Arginine-rich protein surfaces pose a double problem. Each arginine carries a positive charge that an acidic side chain can pair with, but also a long, flat side chain that a nonpolar or aromatic group can lie against. A binder has to settle, position by position, which of these to use, and must also fit the small and polar residues in between. The target here, the ribonuclease VapC from Methanomicrobiales, presents such a surface to a nanobody, a single-domain antibody that binds mainly through three loops, CDR1, CDR2 and CDR3. VapC proteins are best known as the toxin halves of bacterial and archaeal toxin–antitoxin pairs. Every structure and every binding effect described here is a computational prediction; none was measured in an experiment.

The target sequence, which may be one domain of the protein: MPTLDTSLLVDLIRHDPEAMRTLEAMEQEGLPLATTSINILELYRGAFLSASAQENIREVEAIIQALIELPVTDETYRIFGALAAELRGNGRPIGDFDEVIAAITLAGDGEIVTRDRHFTRVPGLRVRTY

The starting nanobody, numbered sequentially along the chain: QVQLQESGGGLVQAGGSLRLSCAASGRTDSIIDVGWFRQAPGTEREFVAAIDWEDGSTYYADSVKGRFTISIDKAKNTVYLQMNSLKPEDTAVYYCAALAYGTDGVSTYYWGQGTQVTVSS

Structure prediction before any mutation:
């Protein structure tokens, strides 16, 4: 169950052709559509910071209703701690939110769909770009 | 998949310079970045420097900033570490490491064999 990252979700809201083709391919493969609680937080933050906040909040709420929400769990805590230490030890930090998103993804099937190249720095993570 | 061969180590006086090379072969189109790590006897391996294969962004440990420079020659699939103003505490085995996609599409580390750098006082 691949994680749909914030960049993909924003691009879907904006009807980006490459994002739309990626979603269609995943649906044809029969893949469930999921995102993390952290991605949902990022979508709401972006909507509230925008000039068209109410419209953007409604779009965020509409897209998340179609998604499975992947939460932080007990397994996520251990994966996150190990990952955060490894990335810093390898000189490749990617930011706290992205590290939590990666940890939630690694606790699942280990695949993320994103336009953010920083995720390629996470060992063990499969990154699908569009 | 990706093979790495370090060279350029040796004995040098404090204050001197060395240039390490890391030649990559195999599936080099799968490389995400290449870095240098070092390990002195009785210590844990530590990060030294890294360079992004695509955009050339560089990263340095605080202990080497301003003294070491990492660079890449993509035509030769080779990453260089120019080490200036060397100190006895820089003495270590230096390892080249690449983060690269394996055949399963998952990124993983590939390590070289190491090259010894010894800085005498």
């Amino acid at each position: 169950m691949p994680t749909l990252d914030t960049s993909l979700l924003v691009d879907l809201i904006r009807h980006d052709p490459e994002a739309m083709r990626t979603l269609e391919a995943m649906e044809q493969e029969g893949l469930p559509l999921a995102t993390t609680s952290i991605n949902i937080l990022e979508l709401y933050r972006g909507a509230f910071l925008s000039a068209s906040a109410q419209e953007n909040i409604r779009e965020v709420e509409a897209i998340i209703q179609a998604l499975i929400e992947l939460p932080v769990t007990d397994e996520t805590y251990r994966i996150f701690g190990a990952l955060a230490a490894e990335l810093r030890g390898n000189g490749r930090p990617i930011g706290d939110f992205d590290e939590v998103i990666a940890a939630i993804t690694l606790a699942g099937d280990g695949e993320i769909v994103t336009r953010d190249r920083h995720f390629t720095r996470v060992p063990g993570l499969r990154v699908r770009t569009y | 998949q990706v093979q790495l061969q370090e060279s350029g180590g040796g004995l040098v006086q404090a204050g001197g310079s060395l240039r390490l090379s890391c030649a990559a072969s195999g599936r080099t189109d799968s490389i995400i970045d290449v870095g240098w790590f070092r390990q002195a006897p009785g210590t844990e391996r530590e990060f030294v420097a890294a360079i992004d294969w695509e955009d050339g962004s560089t990263y340095y440990a605080d202990s080497v900033k301003g003294r070491f420079t990492i660079s890449i020659d993509k035509a030769k699939n080779t990453v260089y570490l120019q080490m200036n103003s060397l100190k006895p505490e820089d003495t270590a085995v230096y390892y080249c490491a690449a983060l690269a996609y394996g055949t399963d599409g998952v990124s993983t580390y590939y390590w070289g064999q190491g090259t010894q750098v010894t800085v005498s006082s």

The modelled site on the target includes Arg92, Arg117, Arg121 and Arg126, with Gly89, Asn90, Gly91, Pro93 and Thr120 among them. In the starting nanobody, Asp33 of CDR1 pairs with Arg92, while Asp52 and Glu54 of CDR2 pair with Arg117. Leu99 of CDR3 rests on Arg121, and Tyr101 and Ile32 lie against Thr120. Tyr109, also in CDR3, reaches Asn90, as do the framework residues Phe37 and Phe47.

Trial 1 makes the substitution Glu54 to Val. In CDR2, Glu54 lies against the target's Arg117 and forms a salt bridge with it. The variant comes out level with the starting design in the prediction, so the start remains the working design. Val54 still rests on Arg117 but has no charge to offer. The salt bridge probably adds little net benefit here, since nonpolar contact with the same arginine serves about as well.

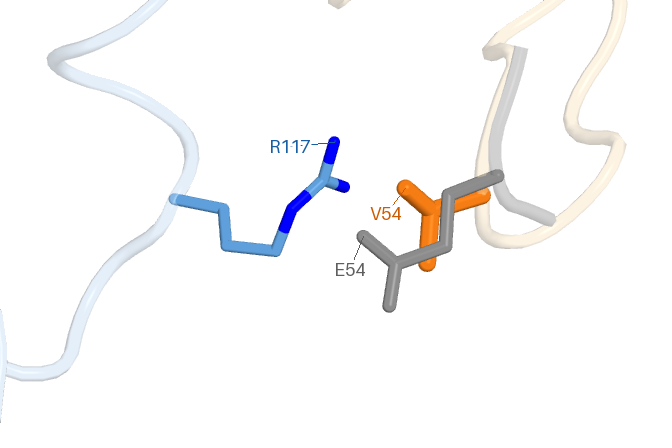
Glu54 to Val beside the target's Arg117, with the old side chain in gray, the new one in orange and the target residue in blue. Dashes in these pictures mark polar contacts in a single prediction; the text follows the consensus of the predictions, so the two can differ.

Trial 2 makes the substitution Tyr109 to Gln. Tyr109, near the end of CDR3, packs against the target's Asn90 and hydrogen-bonds to it. The change is computed to be favorable, and Gln109 is carried forward in the working design. The new side chain hydrogen-bonds to Arg92 instead. Elsewhere, Asp52 now pairs with Arg121 as well as Arg117, and Tyr59 settles on Gly91 and Pro93, while Ser107 gives up its hydrogen bonds to Val122 and Gly124. A likely reason is that a polar, uncharged side chain suits the charged end of Arg92.

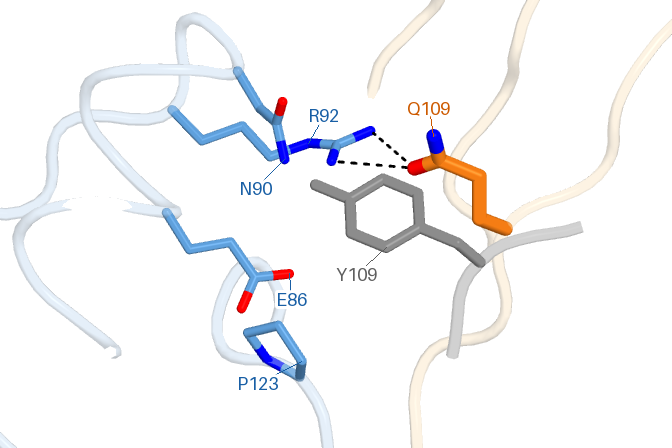
Tyr109 to Gln, shown with the target's Glu86, Asn90, Arg92 and Pro123.

Trial 3 makes the substitution Asp33 to Met. Asp33, in CDR1, holds a salt bridge with the target's Arg92. The variant falls far behind in the prediction, and the working design keeps Asp33. The model does not settle on a placement for Met33, so there are no new contacts to interpret. Loss of the negative charge facing Arg92 may contribute, but this result alone cannot show that the position requires one.

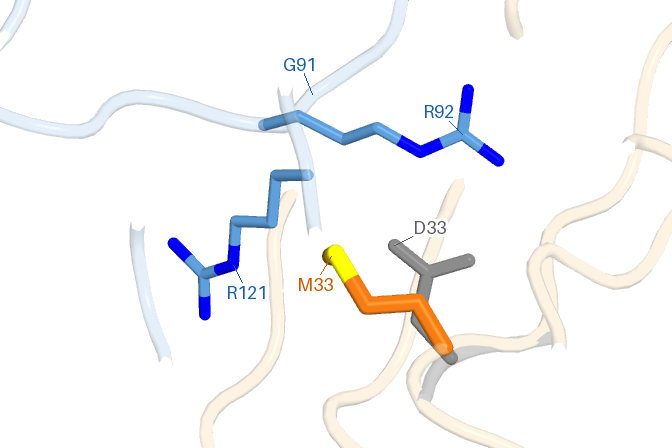
Asp33 to Met, laid onto the earlier design's pose, near the target's Gly91, Arg92 and Arg121.

Trial 4 combines Leu99 to Tyr with Gln109 to Glu, both in CDR3. Leu99 now lies across the target's Arg92 and Arg121, and Gln109 hydrogen-bonds to Arg92. The pair is expected to be a much weaker binder, and the working design stands. Neither new side chain is placed with confidence. Because the two substitutions come together, the loss cannot be assigned to the aromatic ring or to the added charge.

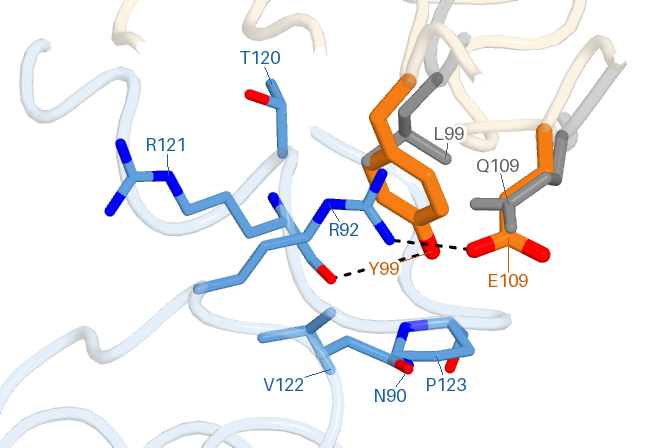
Leu99 to Tyr and Gln109 to Glu, with the target's Asn90, Arg92, Thr120, Arg121, Val122 and Pro123.

Trial 5 makes the substitution Leu99 to Gly, with the same leucine resting on the target's Arg92 and Arg121. It is computed to be strongly unfavorable, so Leu99 stays. No reliable position emerges for the variant's residue 99. Glycine has no side chain to cover the two arginines, and the lost nonpolar contact is the probable cause.

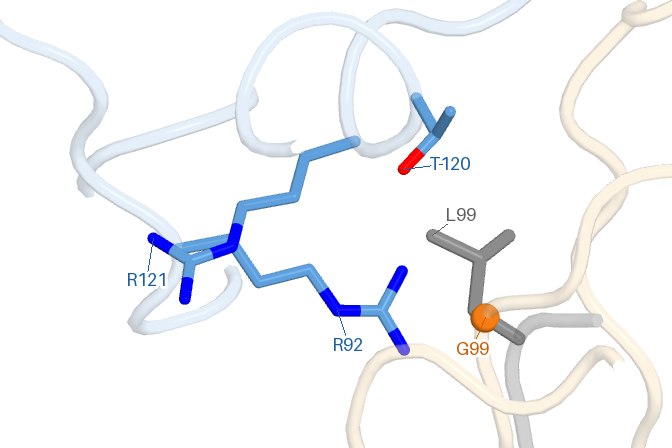
Leu99 to Gly, with the target's Arg92, Thr120 and Arg121.

Trial 6 joins two CDR2 substitutions, Asp52 to Thr and Tyr59 to Phe. Asp52 forms salt bridges with the target's Arg117 and Arg121, while Tyr59 packs on Gly91 and Pro93. The double variant comes out far behind in the prediction and is not carried forward. The model is unsure where both new residues lie. Threonine removes a negative charge between two arginines, which may matter, but the accompanying change at Tyr59 prevents a firm assignment.

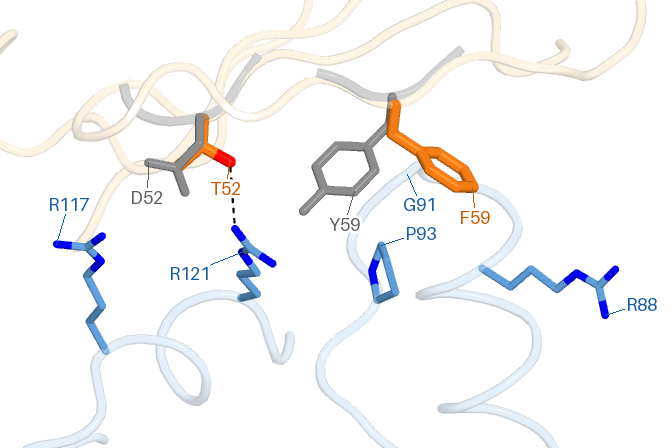
Asp52 to Thr and Tyr59 to Phe, with the target's Arg88, Gly91, Pro93, Arg117 and Arg121.

Trial 7 makes the substitution Tyr101 to Leu. In CDR3, Tyr101 packs on the target's Thr120 and hydrogen-bonds to the backbone of Val127. The variant is expected to be a stronger binder, and Leu101 joins Gln109 in the working design. Leu101 keeps the contact with Thr120 and loses the hydrogen bond. Compact nonpolar contact with Thr120 appears to be enough here, without the tyrosine's ring or hydroxyl.

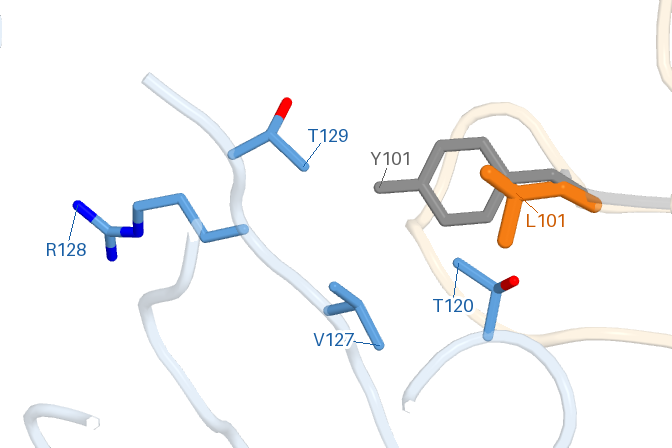
Tyr101 to Leu, with the target's Thr120, Val127, Arg128 and Thr129.

Trial 8 pairs Val34 to Met, in CDR1, with Ser107 to Thr, in CDR3. Val34 has no steady contact with the target; the side chain of Ser107 hydrogen-bonds to the backbone of Thr120. Together the substitutions are computed to be strongly unfavorable, and the working design is unchanged. Yet Thr107 retains that hydrogen bond, adds packing on Thr120, Val122 and Pro123, and gains a backbone hydrogen bond with Gly124. Met34, like Val34, makes no steady contact. The contacts do not explain the drop, and neither substitution can be singled out.

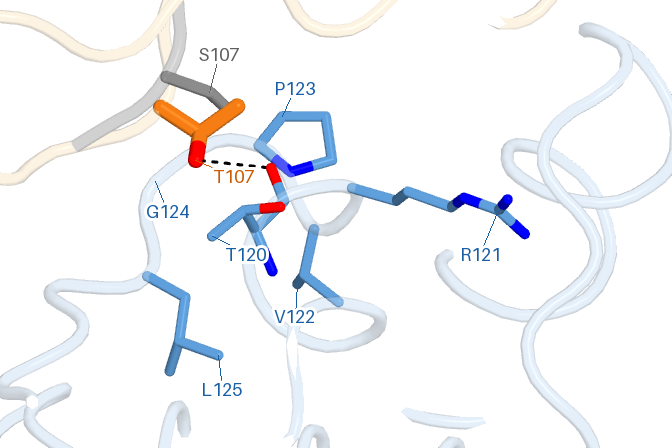
Ser107 to Thr, with the target's Thr120, Arg121, Val122, Pro123, Gly124 and Leu125.

Trial 9 makes the substitution Tyr59 to Pro. Tyr59, in CDR2, packs on the target's Gly91 and Pro93. The prediction puts the variant on a par with the working design, which keeps its tyrosine. Pro59 still touches Gly91 but no longer reaches Pro93. The smaller side chain costs little overall, so the contact with Pro93 is probably not a major contributor.

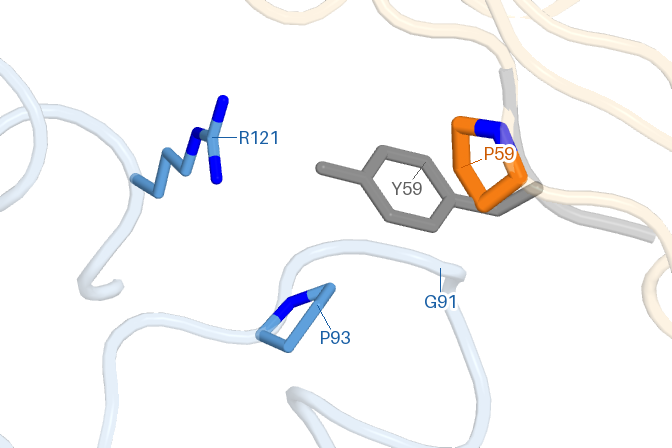
Tyr59 to Pro, with the target's Gly91, Pro93 and Arg121.

Trial 10 makes the substitution Asp52 to Asn, replacing the acid that bridges the target's Arg117 and Arg121. It comes out clearly behind in the prediction, and Asp52 remains. Asn52 makes only marginal contact with Arg121. Nearby, Glu54 no longer packs on Arg117, and Asp55 loses its salt bridge to the same arginine. Asparagine is close to aspartate in size but carries no charge, so the missing charge is the likeliest cause.

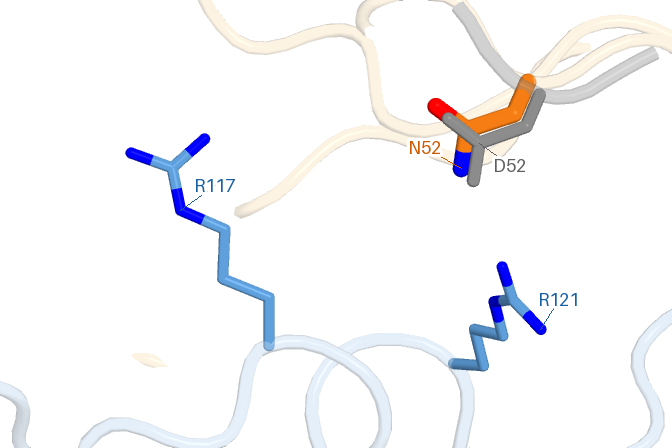
Asp52 to Asn, with the target's Arg117 and Arg121.

Trial 11 combines Asp52 to Tyr with Glu54 to Gln. Asp52 pairs with the target's Arg117 and Arg121, and Glu54 both packs on Arg117 and pairs with it. The combination is expected to be a weaker binder, by a plain margin, and is set aside. Tyr52 packs on Arg121 and hydrogen-bonds to it, but Gln54 has only slight contact with Arg117, and Asp55 again loses its salt bridge there. The overall loss of negative charge around Arg117 is a plausible reason, though the two substitutions are not separated.

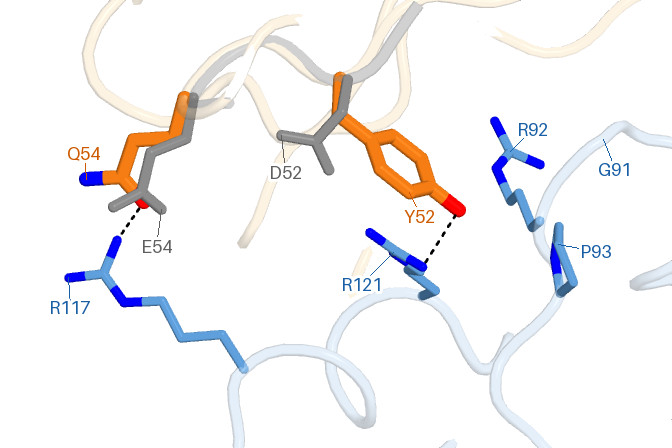
Asp52 to Tyr and Glu54 to Gln, with the target's Gly91, Arg92, Pro93, Arg117 and Arg121.

Trial 12 makes the substitution Leu99 to Glu, placing an acid where leucine rests on the target's Arg92 and Arg121. The variant falls far behind in the prediction, and Leu99 is retained. Residue 99 again lacks a dependable placement. Although the charge is opposite to that of the arginines, it probably does not make up for the lost nonpolar packing.

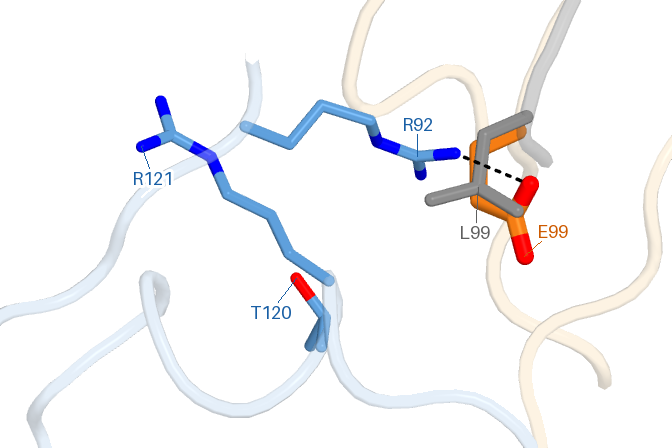
Leu99 to Glu, with the target's Arg92, Thr120 and Arg121.

Trial 13 joins Asp33 to Ser, in CDR1, with Leu99 to Ile, in CDR3. Asp33 packs on the target's Arg92 and forms a salt bridge with it; Leu99 covers Arg92 and Arg121. The pair is computed to be strongly unfavorable, so both original residues stay. Neither replacement has a trustworthy position in the model. Isoleucine is nonpolar like leucine, while serine removes a charge, but the result does not show which change matters.

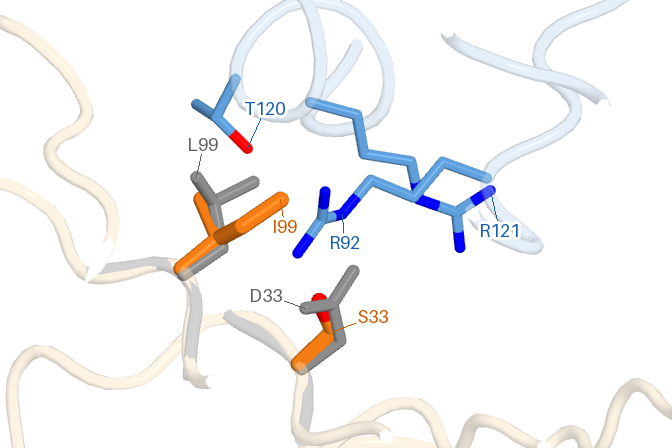
Asp33 to Ser and Leu99 to Ile, laid onto the earlier design's pose, near the target's Arg92, Thr120 and Arg121.

Trial 14 combines Asp33 to Met with Val106 to Ile. Asp33 packs on and pairs with the target's Arg92, while Val106, in CDR3, packs on Gly124 and Arg126. This variant comes out ahead in the prediction, and Met33 and Ile106 enter the working design. Met33 now lies against both Arg92 and Arg121; Ile106 keeps Arg126 but not Gly124, and Glu54 loses its salt bridge with Arg117. Nonpolar packing on the arginines may compensate for the lost charge pairs. Met33 fared badly in Trial 3, before Leu101 and without Ile106, so its surroundings seem to matter, and the gain belongs to the pair rather than to either residue.

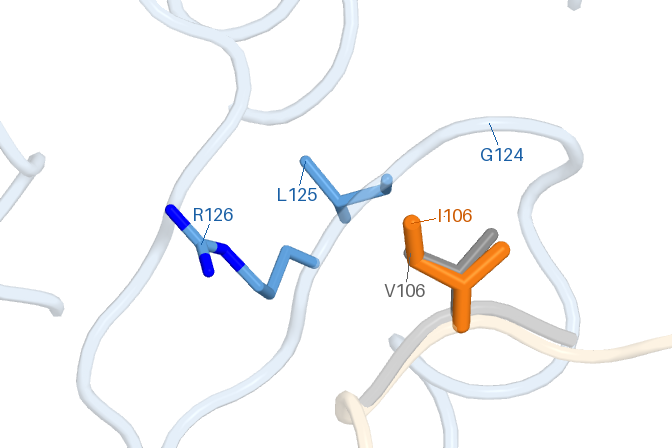
Val106 to Ile, with the target's Gly124, Leu125 and Arg126.

Trial 15 makes the substitution Asp55 to Glu. Asp55, in CDR2, forms a salt bridge with the target's Arg117. The variant is predicted to bind about as well as the working design, which keeps Asp55. Glu55 turns to His118, packing on it and hydrogen-bonding to it, while Phe47 loses its contact with Gly89. The longer acid seems to exchange one adequate partner for another.

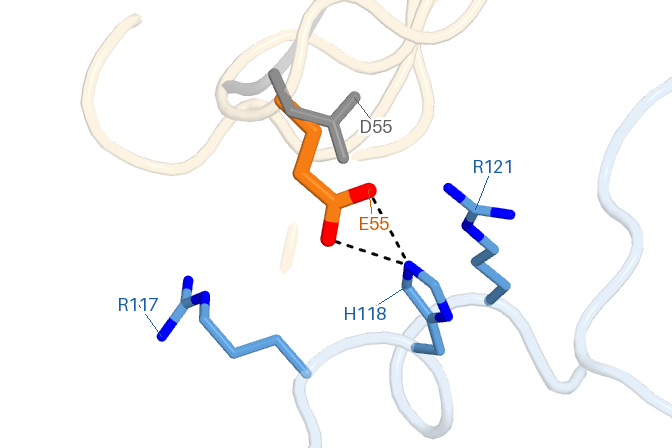
Asp55 to Glu, with the target's Arg117, His118 and Arg121.

Trial 16 makes the substitution Leu99 to Asp, again at the leucine that covers the target's Arg92 and Arg121. It is expected to be a far weaker binder, and Leu99 stays. Here the model does place the new side chain, in a salt bridge with Arg92, while Gln109 loses its hydrogen bond to that arginine. Even a formed charge pair, it seems, does not replace leucine's nonpolar cover.

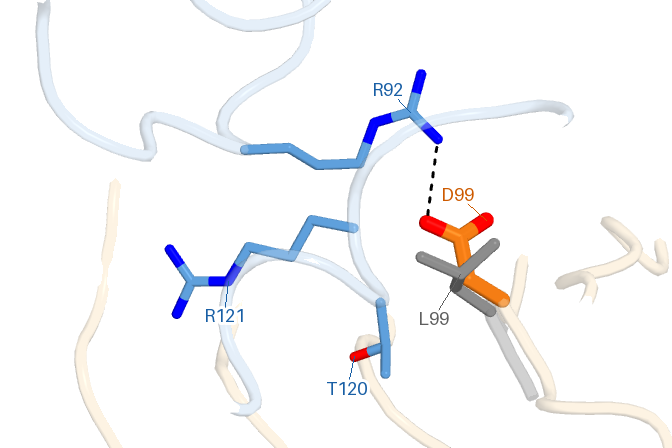
Leu99 to Asp, with the target's Arg92, Thr120 and Arg121.

The best design overall is therefore the one from Trial 14, with Met33, Leu101, Ile106 and Gln109. It is predicted to bind far better than the start: QVQLQESGGGLVQAGGSLRLSCAASGRTDSIIMVGWFRQAPGTEREFVAAIDWEDGSTYYADSVKGRFTISIDKAKNTVYLQMNSLKPEDTAVYYCAALALGTDGISTQYWGQGTQVTVSS

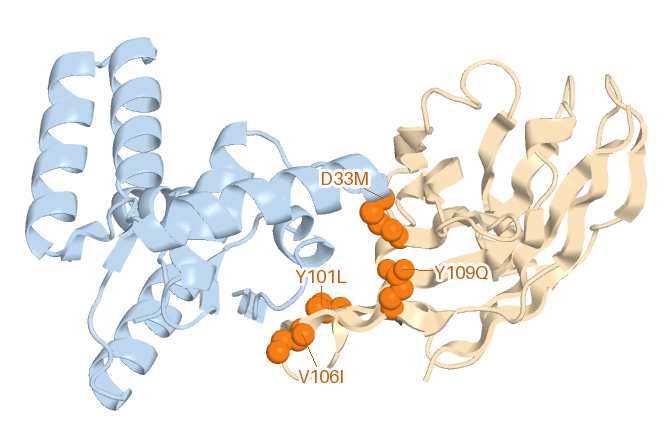
The whole final complex, with the target in pale blue, the nanobody in pale orange and the side chains that differ from the start as orange spheres.

For this target, the predictions favor a binder that divides its arginines between two kinds of contact. Position 99 carries the most consistent lesson: it favors leucine, lying across Arg92 and Arg121. Glycine and both acids fall far behind there on their own; tyrosine and isoleucine also fail, but only alongside other changes. Position 52 favors aspartate, whose charge serves Arg117 and Arg121. Asparagine alone is predicted to be worse, and the threonine and tyrosine variants, though each is paired with another substitution, agree.

Other positions are more tolerant. Position 54 accepts valine in place of glutamate, and position 55 accepts either acid, so not every charge pair near Arg117 is essential. Position 59 tolerates proline. Position 101 favors leucine against Thr120, and position 109 favors glutamine, which can hydrogen-bond to Arg92. Methionine at 33 and isoleucine at 106 are favored together, in the presence of Leu101; methionine at 33 without those partners is not. Serine at 107 is best left alone, with the caution that threonine was tried only together with a change at 34.

What the predictions advise against is treating every arginine as a call for an acid. They favor keeping the negative charge at 52, keeping nonpolar cover at 99, and judging each new contact by its effect on the whole interface, since added contacts at 107 and a new salt bridge at 99 both accompany large predicted losses.